Designing a nanobody against a Brevundimonas DUF1902 domain-containing protein

The nanobody covers a mixed surface on its target, a DUF1902 domain-containing protein from Brevundimonas. Helices present leucines bordered by polar residues, strands carry acidic side chains and a tryptophan, and a loop offers a glycine and an asparagine.

Target sequence: MARYTVTAVWDAEAGVYWSQSNIVGLNVEAETLGEFVDLVETLAPSLMRDNDQQPGPITITGETAMKAAS

Starting nanobody: QVQLVESGGGMVQPGGSLRLSCAASGFTIEYYAMAWVRRAPGKGPEWVSTITALNGRTYYADSVKGRFTISRDNAKNTLYLQMNSLKPEDTALYYCARGTGLGRGYDIGGFDYWGQGTQVTVSS

Co-folded model of the target and the binder:
Amino acid sequence: MARYTVTAVWDAEAGVYWSQSNIVGLNVEAETLGEFVDLVETLAPSLMRDNDQQPGPITITGETAMKAAS
Amino acid sequence: QVQLVESGGGMVQPGGSLRLSCAASGFTIEYYAMAWVRRAPGKGPEWVSTITALNGRTYYADSVKGRFTISRDNAKNTLYLQMNSLKPEDTALYYCARGTGLGRGYDIGGFDYWGQGTQVTVSS
């Protein structure tokens, strides 16, 4: 079974999350984690198909902007 | 099959404007980060600008900020670069490139498909 990860990396200077992933072609940026997840879910099936990756579960990880208080 | 074809290059005097186009086929440009990269005579590739997948965030190299505008027309599957206030140092072969997802949108190694390039020459 194919497994995919997408890491939402926070860029404090630009104020966005940017993506690191083993889904080929997945290159998204978003100001919120909610938008980030929405972009990933929208794009991943088409990108996997385009690049001959077997469909499989996607784990999305990242830190929120609110975590700055911990 | 993925194909990128650039056009719109030419000769222009300093201070002039050009609009480059990149027609894409074999994939939907809206779903990928797309970039312009240029190569001046005798130099390595230099990232110019990127537009991100779907939400279309735009980024520019410092050398072109305020003068160049990247855009796309999703209905025509075409990427554009509007170049204003052109300088002799903008003289280069301009390439359209598709992002791989392996690097952020200004990393030269982060692109998997490239066009043949369109020549821009800025001289008096």

All structures and binding outcomes here are computed predictions, not measurements. Residues are numbered sequentially along each chain, without an antibody numbering scheme. Each step alters the parent sequence, meaning the best design so far, in its binding loops: CDR1, CDR2 or CDR3.

1. Q: What does R104V do in CDR3? A: It causes a large predicted loss, and the parent sequence stands. Arg104 forms salt bridges with target Asp11 and Glu29 and rests against target Trp18. With valine, no reliable binding pose emerges, plausibly because a short, neutral side chain cannot bridge two acids.

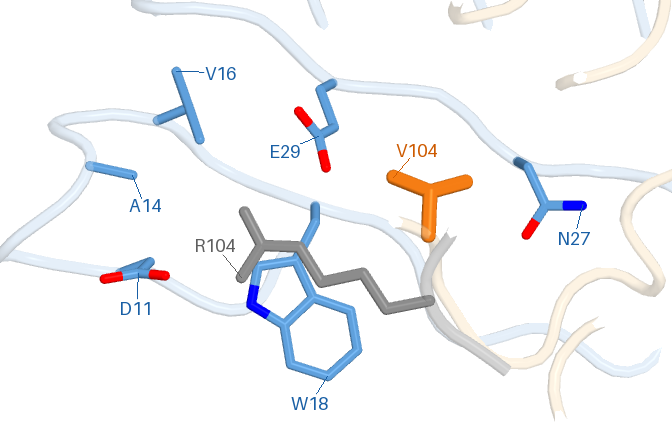
R104V is shown with the old side chain gray, the new one orange and target residues, including Asp11, Trp18 and Glu29, blue. The close-ups each come from a single predicted structure, whose polar contacts are dashed; the text follows the consensus of the predictions, so the two can differ.

2. Q: How does A53H fare in CDR2? A: The predicted loss is large, so alanine stays. Ala53 only grazes target Asn27 and Leu43, and the histidine variant cannot be placed with confidence. There may be too little room for a ring.

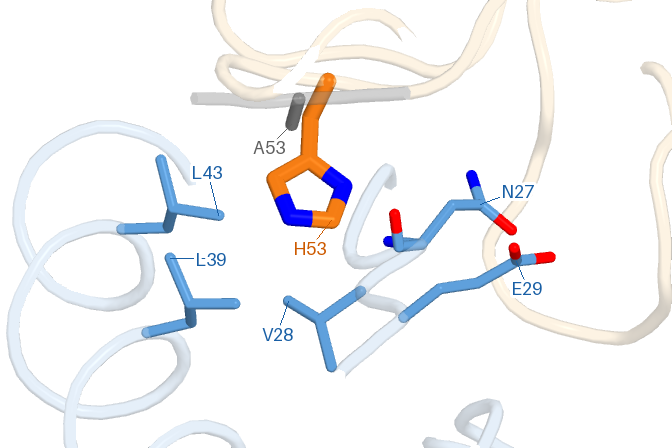
A53H is shown near target Asn27, Glu29 and Leu43.

3. Q: What follows from T100S in CDR3? A: A predicted gain makes this the new parent sequence. Serine keeps threonine's backbone-to-backbone hydrogen bond with target Gly25, and the backbone of binder Gly101 adds one to target Asn27. Removing the methyl branch may let the loop settle more favorably.

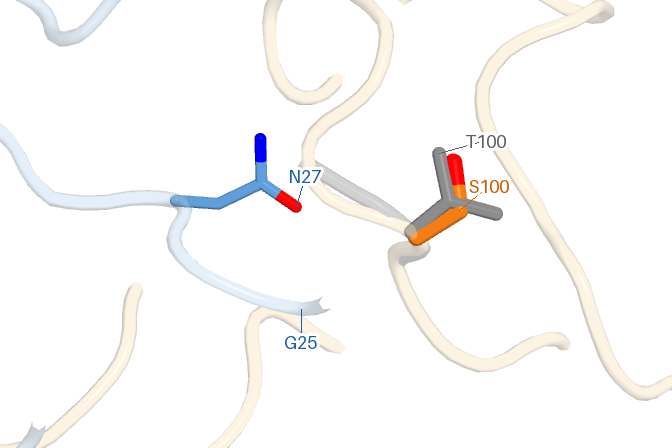
T100S is shown beside target Gly25 and Asn27.

4. Q: What is the effect of N55G in CDR2? A: It gives a predicted loss and is dropped. Asn55 hydrogen-bonds to the target's Glu35 and Glu29 backbone, whereas glycine holds no lasting contact. Binder Arg57 picks up both partners, but binder Thr52 and Leu54 lose some packing, suggesting that asparagine helps position the loop.

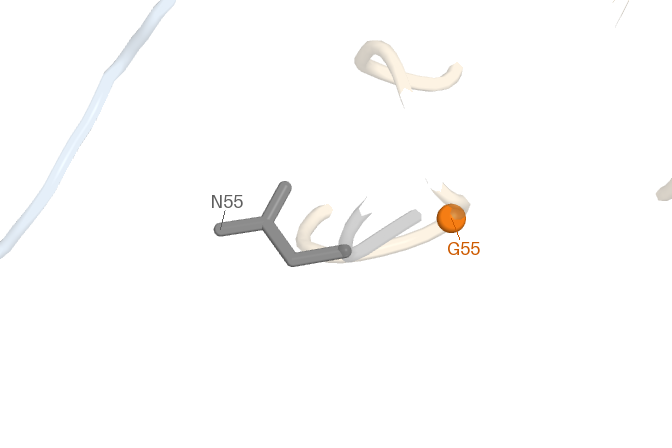
N55G is shown with the old binder laid onto the new pose and no target residue close enough to draw.

5. Q: How do Y59N+R98Y, in CDR2 and CDR3, perform together? A: They bring a large predicted loss, and neither is kept. Asn59 retains the hydrogen bond to target Glu29 but lacks the ring's packing, while Tyr98 gives up arginine's faint contact with target Asn51. Binder Gly101 and Gly103 also lose their backbone bonds to target Asn27. Either replacement, or both, could be responsible.

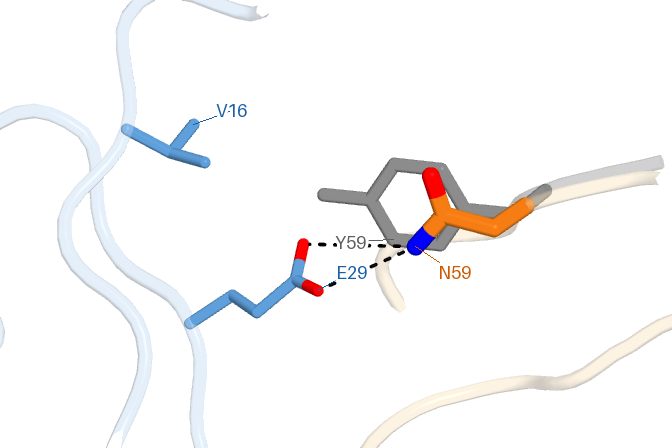
Y59N is shown with target Val16 and Glu29.

6. Q: What happens with G101Y in CDR3? A: A large predicted loss leaves glycine in place. Tyrosine lies against target Ser21 and Val24, but the backbone bond to target Asn27 disappears, as does binder Ser100's bond to target Gly25. The new packing seems a poor exchange for a close backbone fit.

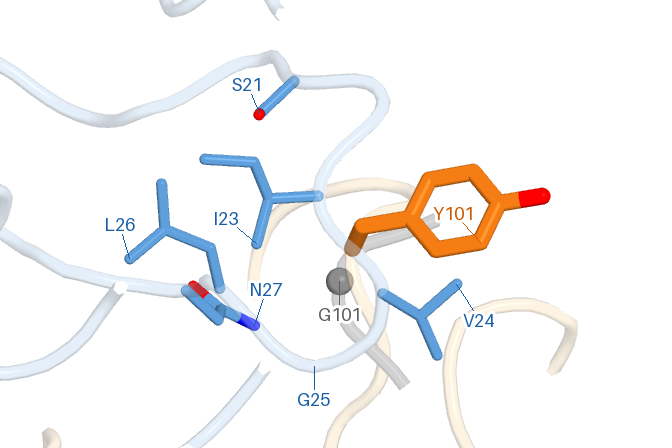
G101Y is shown near target Ser21, Val24, Gly25 and Asn27.

7. Q: Does Y32V in CDR1 change the prediction? A: Yes, it is a large predicted loss and is discarded. Tyr32 sits against target Gly25 and Leu47 and hydrogen-bonds to target Asp50. Valine merely brushes the first two and has no hydroxyl for the third, so both reach and polarity probably matter.

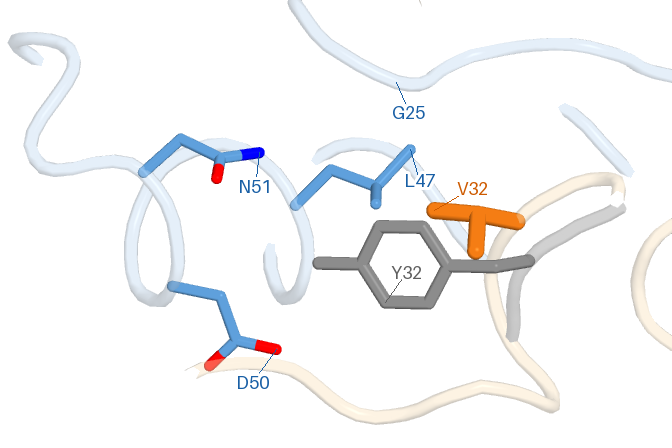
Y32V is shown with target Gly25, Leu47, Asp50 and Asn51.

8. Q: What comes of R104Y in CDR3? A: The result is a large predicted loss, so arginine remains. Tyrosine still meets target Trp18 but forms no salt bridges with target Asp11 and Glu29. Together with the valine result, this suggests that the site calls for positive charge as well as size.

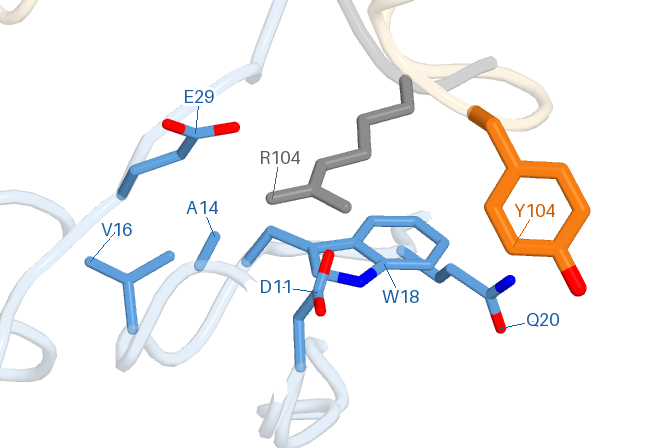
R104Y is shown among target Asp11, Trp18 and Glu29.

9. Q: How does the design respond to G99Q in CDR3? A: It shows a predicted loss, and the parent sequence is unchanged. Gly99 lightly touches target Gly25 and Asn27. Glutamine packs against that asparagine, but binder Gly101 loses its hydrogen bond to it, perhaps because the added side chain shifts the loop.

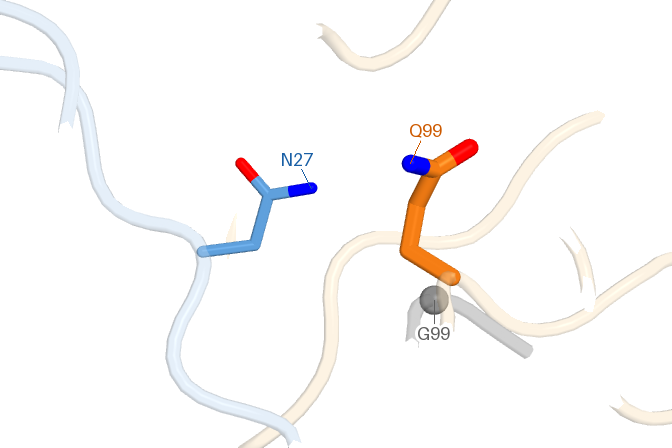
G99Q is shown beside target Asn27.

10. Q: What do G101P+R104Q do in CDR3? A: The pair produces a large predicted loss and is set aside. In the parent sequence, Gly101 bonds to target Asn27 and Arg104 pairs with target Asp11 and Glu29. The variant has no dependable pose. Proline restricts the backbone and glutamine removes the charge, but their effects cannot be separated here.

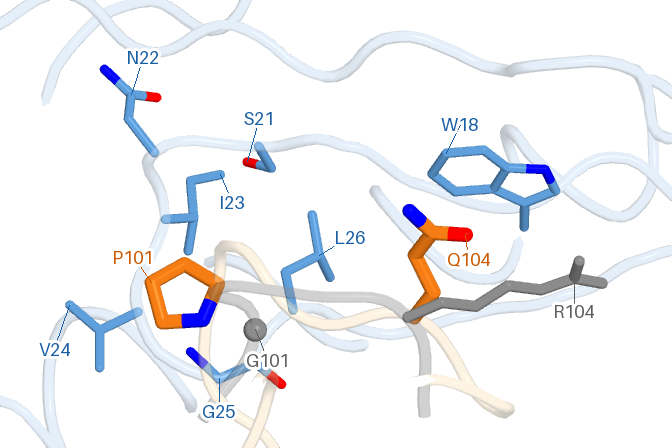
G101P+R104Q is shown with target Trp18 and Ser21 through Leu26.

11. Q: Where does Y59F in CDR2 lead? A: It leads to a predicted loss, so tyrosine is retained. Phenylalanine preserves the packing against target Glu29 but cannot hydrogen-bond to it. Since the residues differ only by a hydroxyl, that bond is the likely cause of the difference.

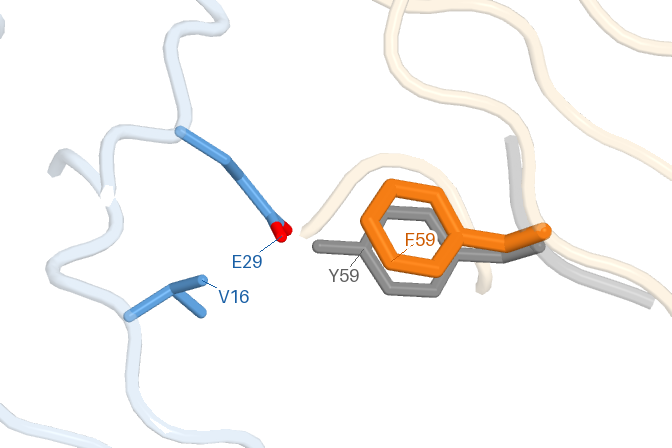
Y59F is shown next to target Val16 and Glu29.

12. Q: What about R98H in CDR3? A: This replacement is dropped after a large predicted loss. Arg98 scarcely reaches target Asn51, and histidine makes no stable target contact. So small a change in contacts does not explain the outcome, though arginine might support the loop's own shape.

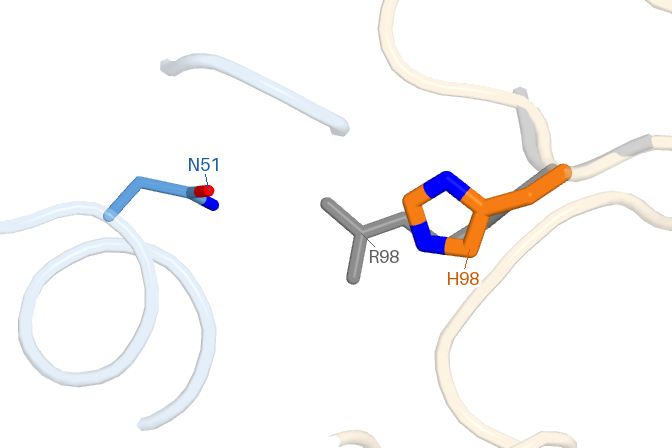
R98H is shown with target Asn51.

13. Q: How does Y31H in CDR1 turn out? A: It yields a predicted gain and joins T100S in the parent sequence. Tyr31 lies against Leu43 and Ser46 on the target's helical surface, while the smaller histidine ring keeps only the Leu43 contact. No new interaction accounts for the improvement.

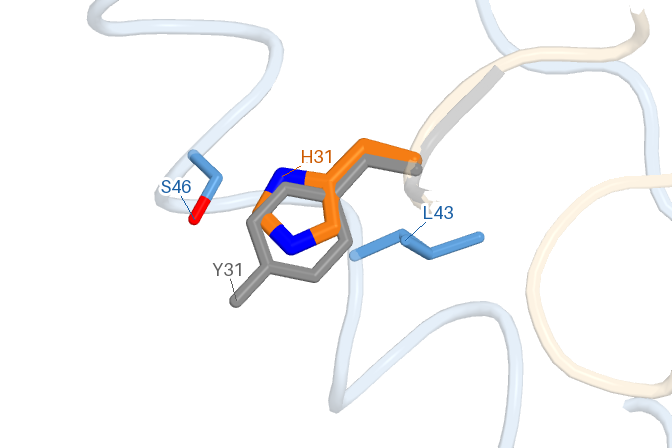
Y31H is shown beside target Leu43 and Ser46.

14. Q: What results from Y32W+Y59T, in CDR1 and CDR2? A: The predicted loss is large, and neither is carried forward. Tyr32 now hydrogen-bonds to both target Asp50 and Asn51. Tryptophan keeps the packing and the Asp50 bond but only leans on Asn51. Thr59 loses hold of target Glu29, and binder Gly101 and Gly103 lose their bonds to target Asn27. The same backbone bonds vanish in step 5, which also removes the Tyr59 ring, but neither step isolates the cause.

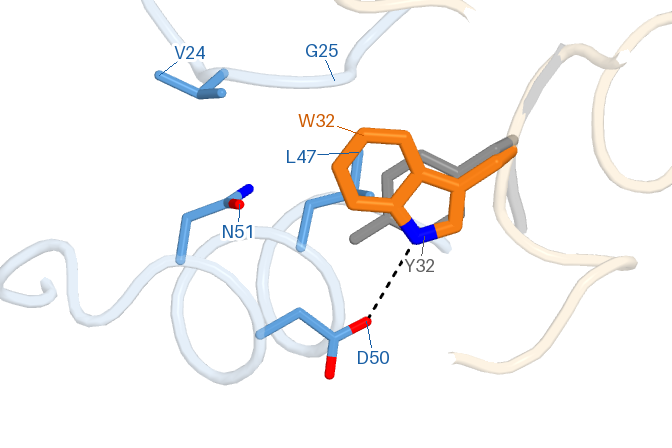
Y32W is shown with target Gly25, Leu47, Asp50 and Asn51.

15. Q: How do A33L+R57I, in CDR1 and CDR2, compare with the parent sequence? A: They give a predicted gain, and both are adopted. Leu33, like alanine, contacts target Asn27. Ile57 keeps arginine's packing against target Glu29 while giving up its salt bridge to target Glu31. Better nonpolar fit may explain the gain, but neither replacement can be credited alone.

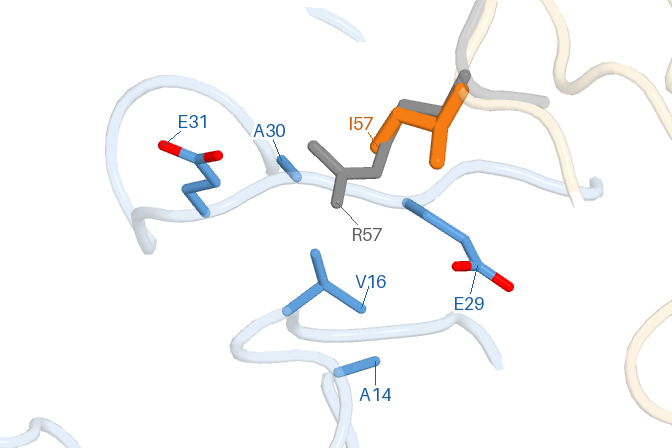
R57I is shown near target Val16, Glu29 and Glu31.

16. Q: What is the outcome of F27K+L33N in CDR1? A: Both are rejected on a large predicted loss. Binder Lys27 rests against target Asp50, which phenylalanine only skims, and binder Asn33 still meets target Asn27. Packing even increases elsewhere, so the contacts leave the loss unexplained. Making two hydrophobic positions polar may unsettle CDR1.

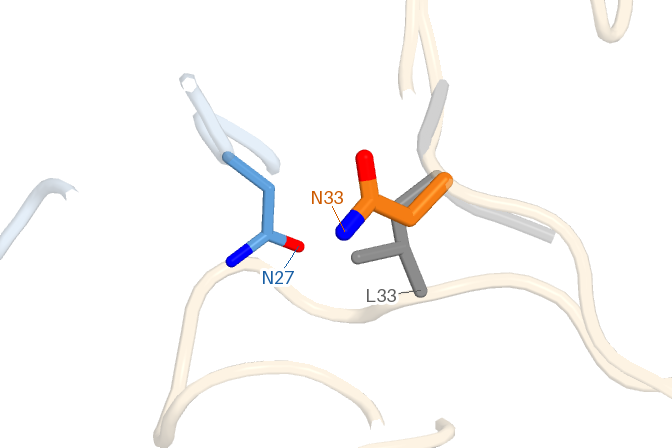
L33N is shown beside target Asn27.

17. Q: What does T52K do in CDR2? A: It brings a predicted loss, and threonine stays. Lysine keeps the packing against target Glu29 and adds a salt bridge to it. That acid already engages binder Arg104 and Tyr59, so another charge may not repay the cost of shedding its water.

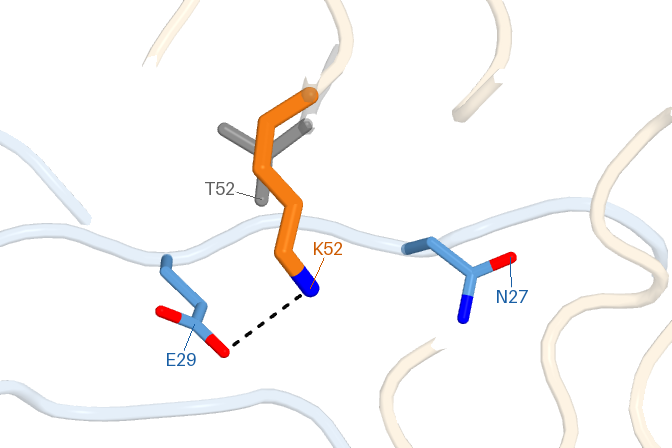
T52K is shown with target Asn27 and Glu29.

The best design is the parent sequence from step 15, carrying Y31H+A33L+R57I+T100S. It shows a large predicted gain over the start, and its interface is modelled with confidence.

Final nanobody: QVQLVESGGGMVQPGGSLRLSCAASGFTIEHYLMAWVRRAPGKGPEWVSTITALNGITYYADSVKGRFTISRDNAKNTLYLQMNSLKPEDTALYYCARGSGLGRGYDIGGFDYWGQGTQVTVSS

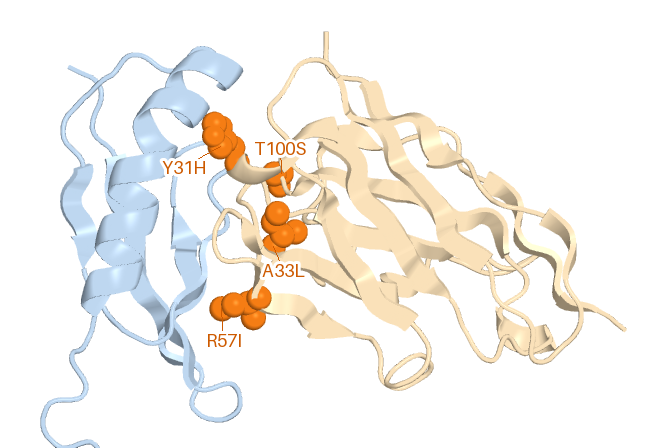
The final complex is shown with the target pale blue, the binder pale orange and the side chains that differ from the start as orange spheres.

On the target's acidic strands, the predictions favor a long, positive binder Arg104 that spans target Asp11 and Glu29 beside Trp18. They also favor hydrogen-bonding side chains in CDR2: Tyr59 for target Glu29, and Asn55 for the target's Glu35 and Glu29 backbone. Along target Gly25 and Asn27, they favor a compact CDR3, with Gly99 left small and Ser100, Gly101 and Gly103 bonding through the backbone. On the helical surface, binder Tyr32 supplies a ring with a polar tip, while binder His31 and Leu54 cover target leucines. Nonpolar Leu33 and Ile57 are favored as a pair in the binder.

The predictions disfavor bulk at binder positions 53, 99 and 101, lysine at 52, aromatic replacements for Arg98, and making positions 27 and 33 polar together. They also suggest that an extra contact is a poor trade when it costs backbone hydrogen bonds to the target's loop.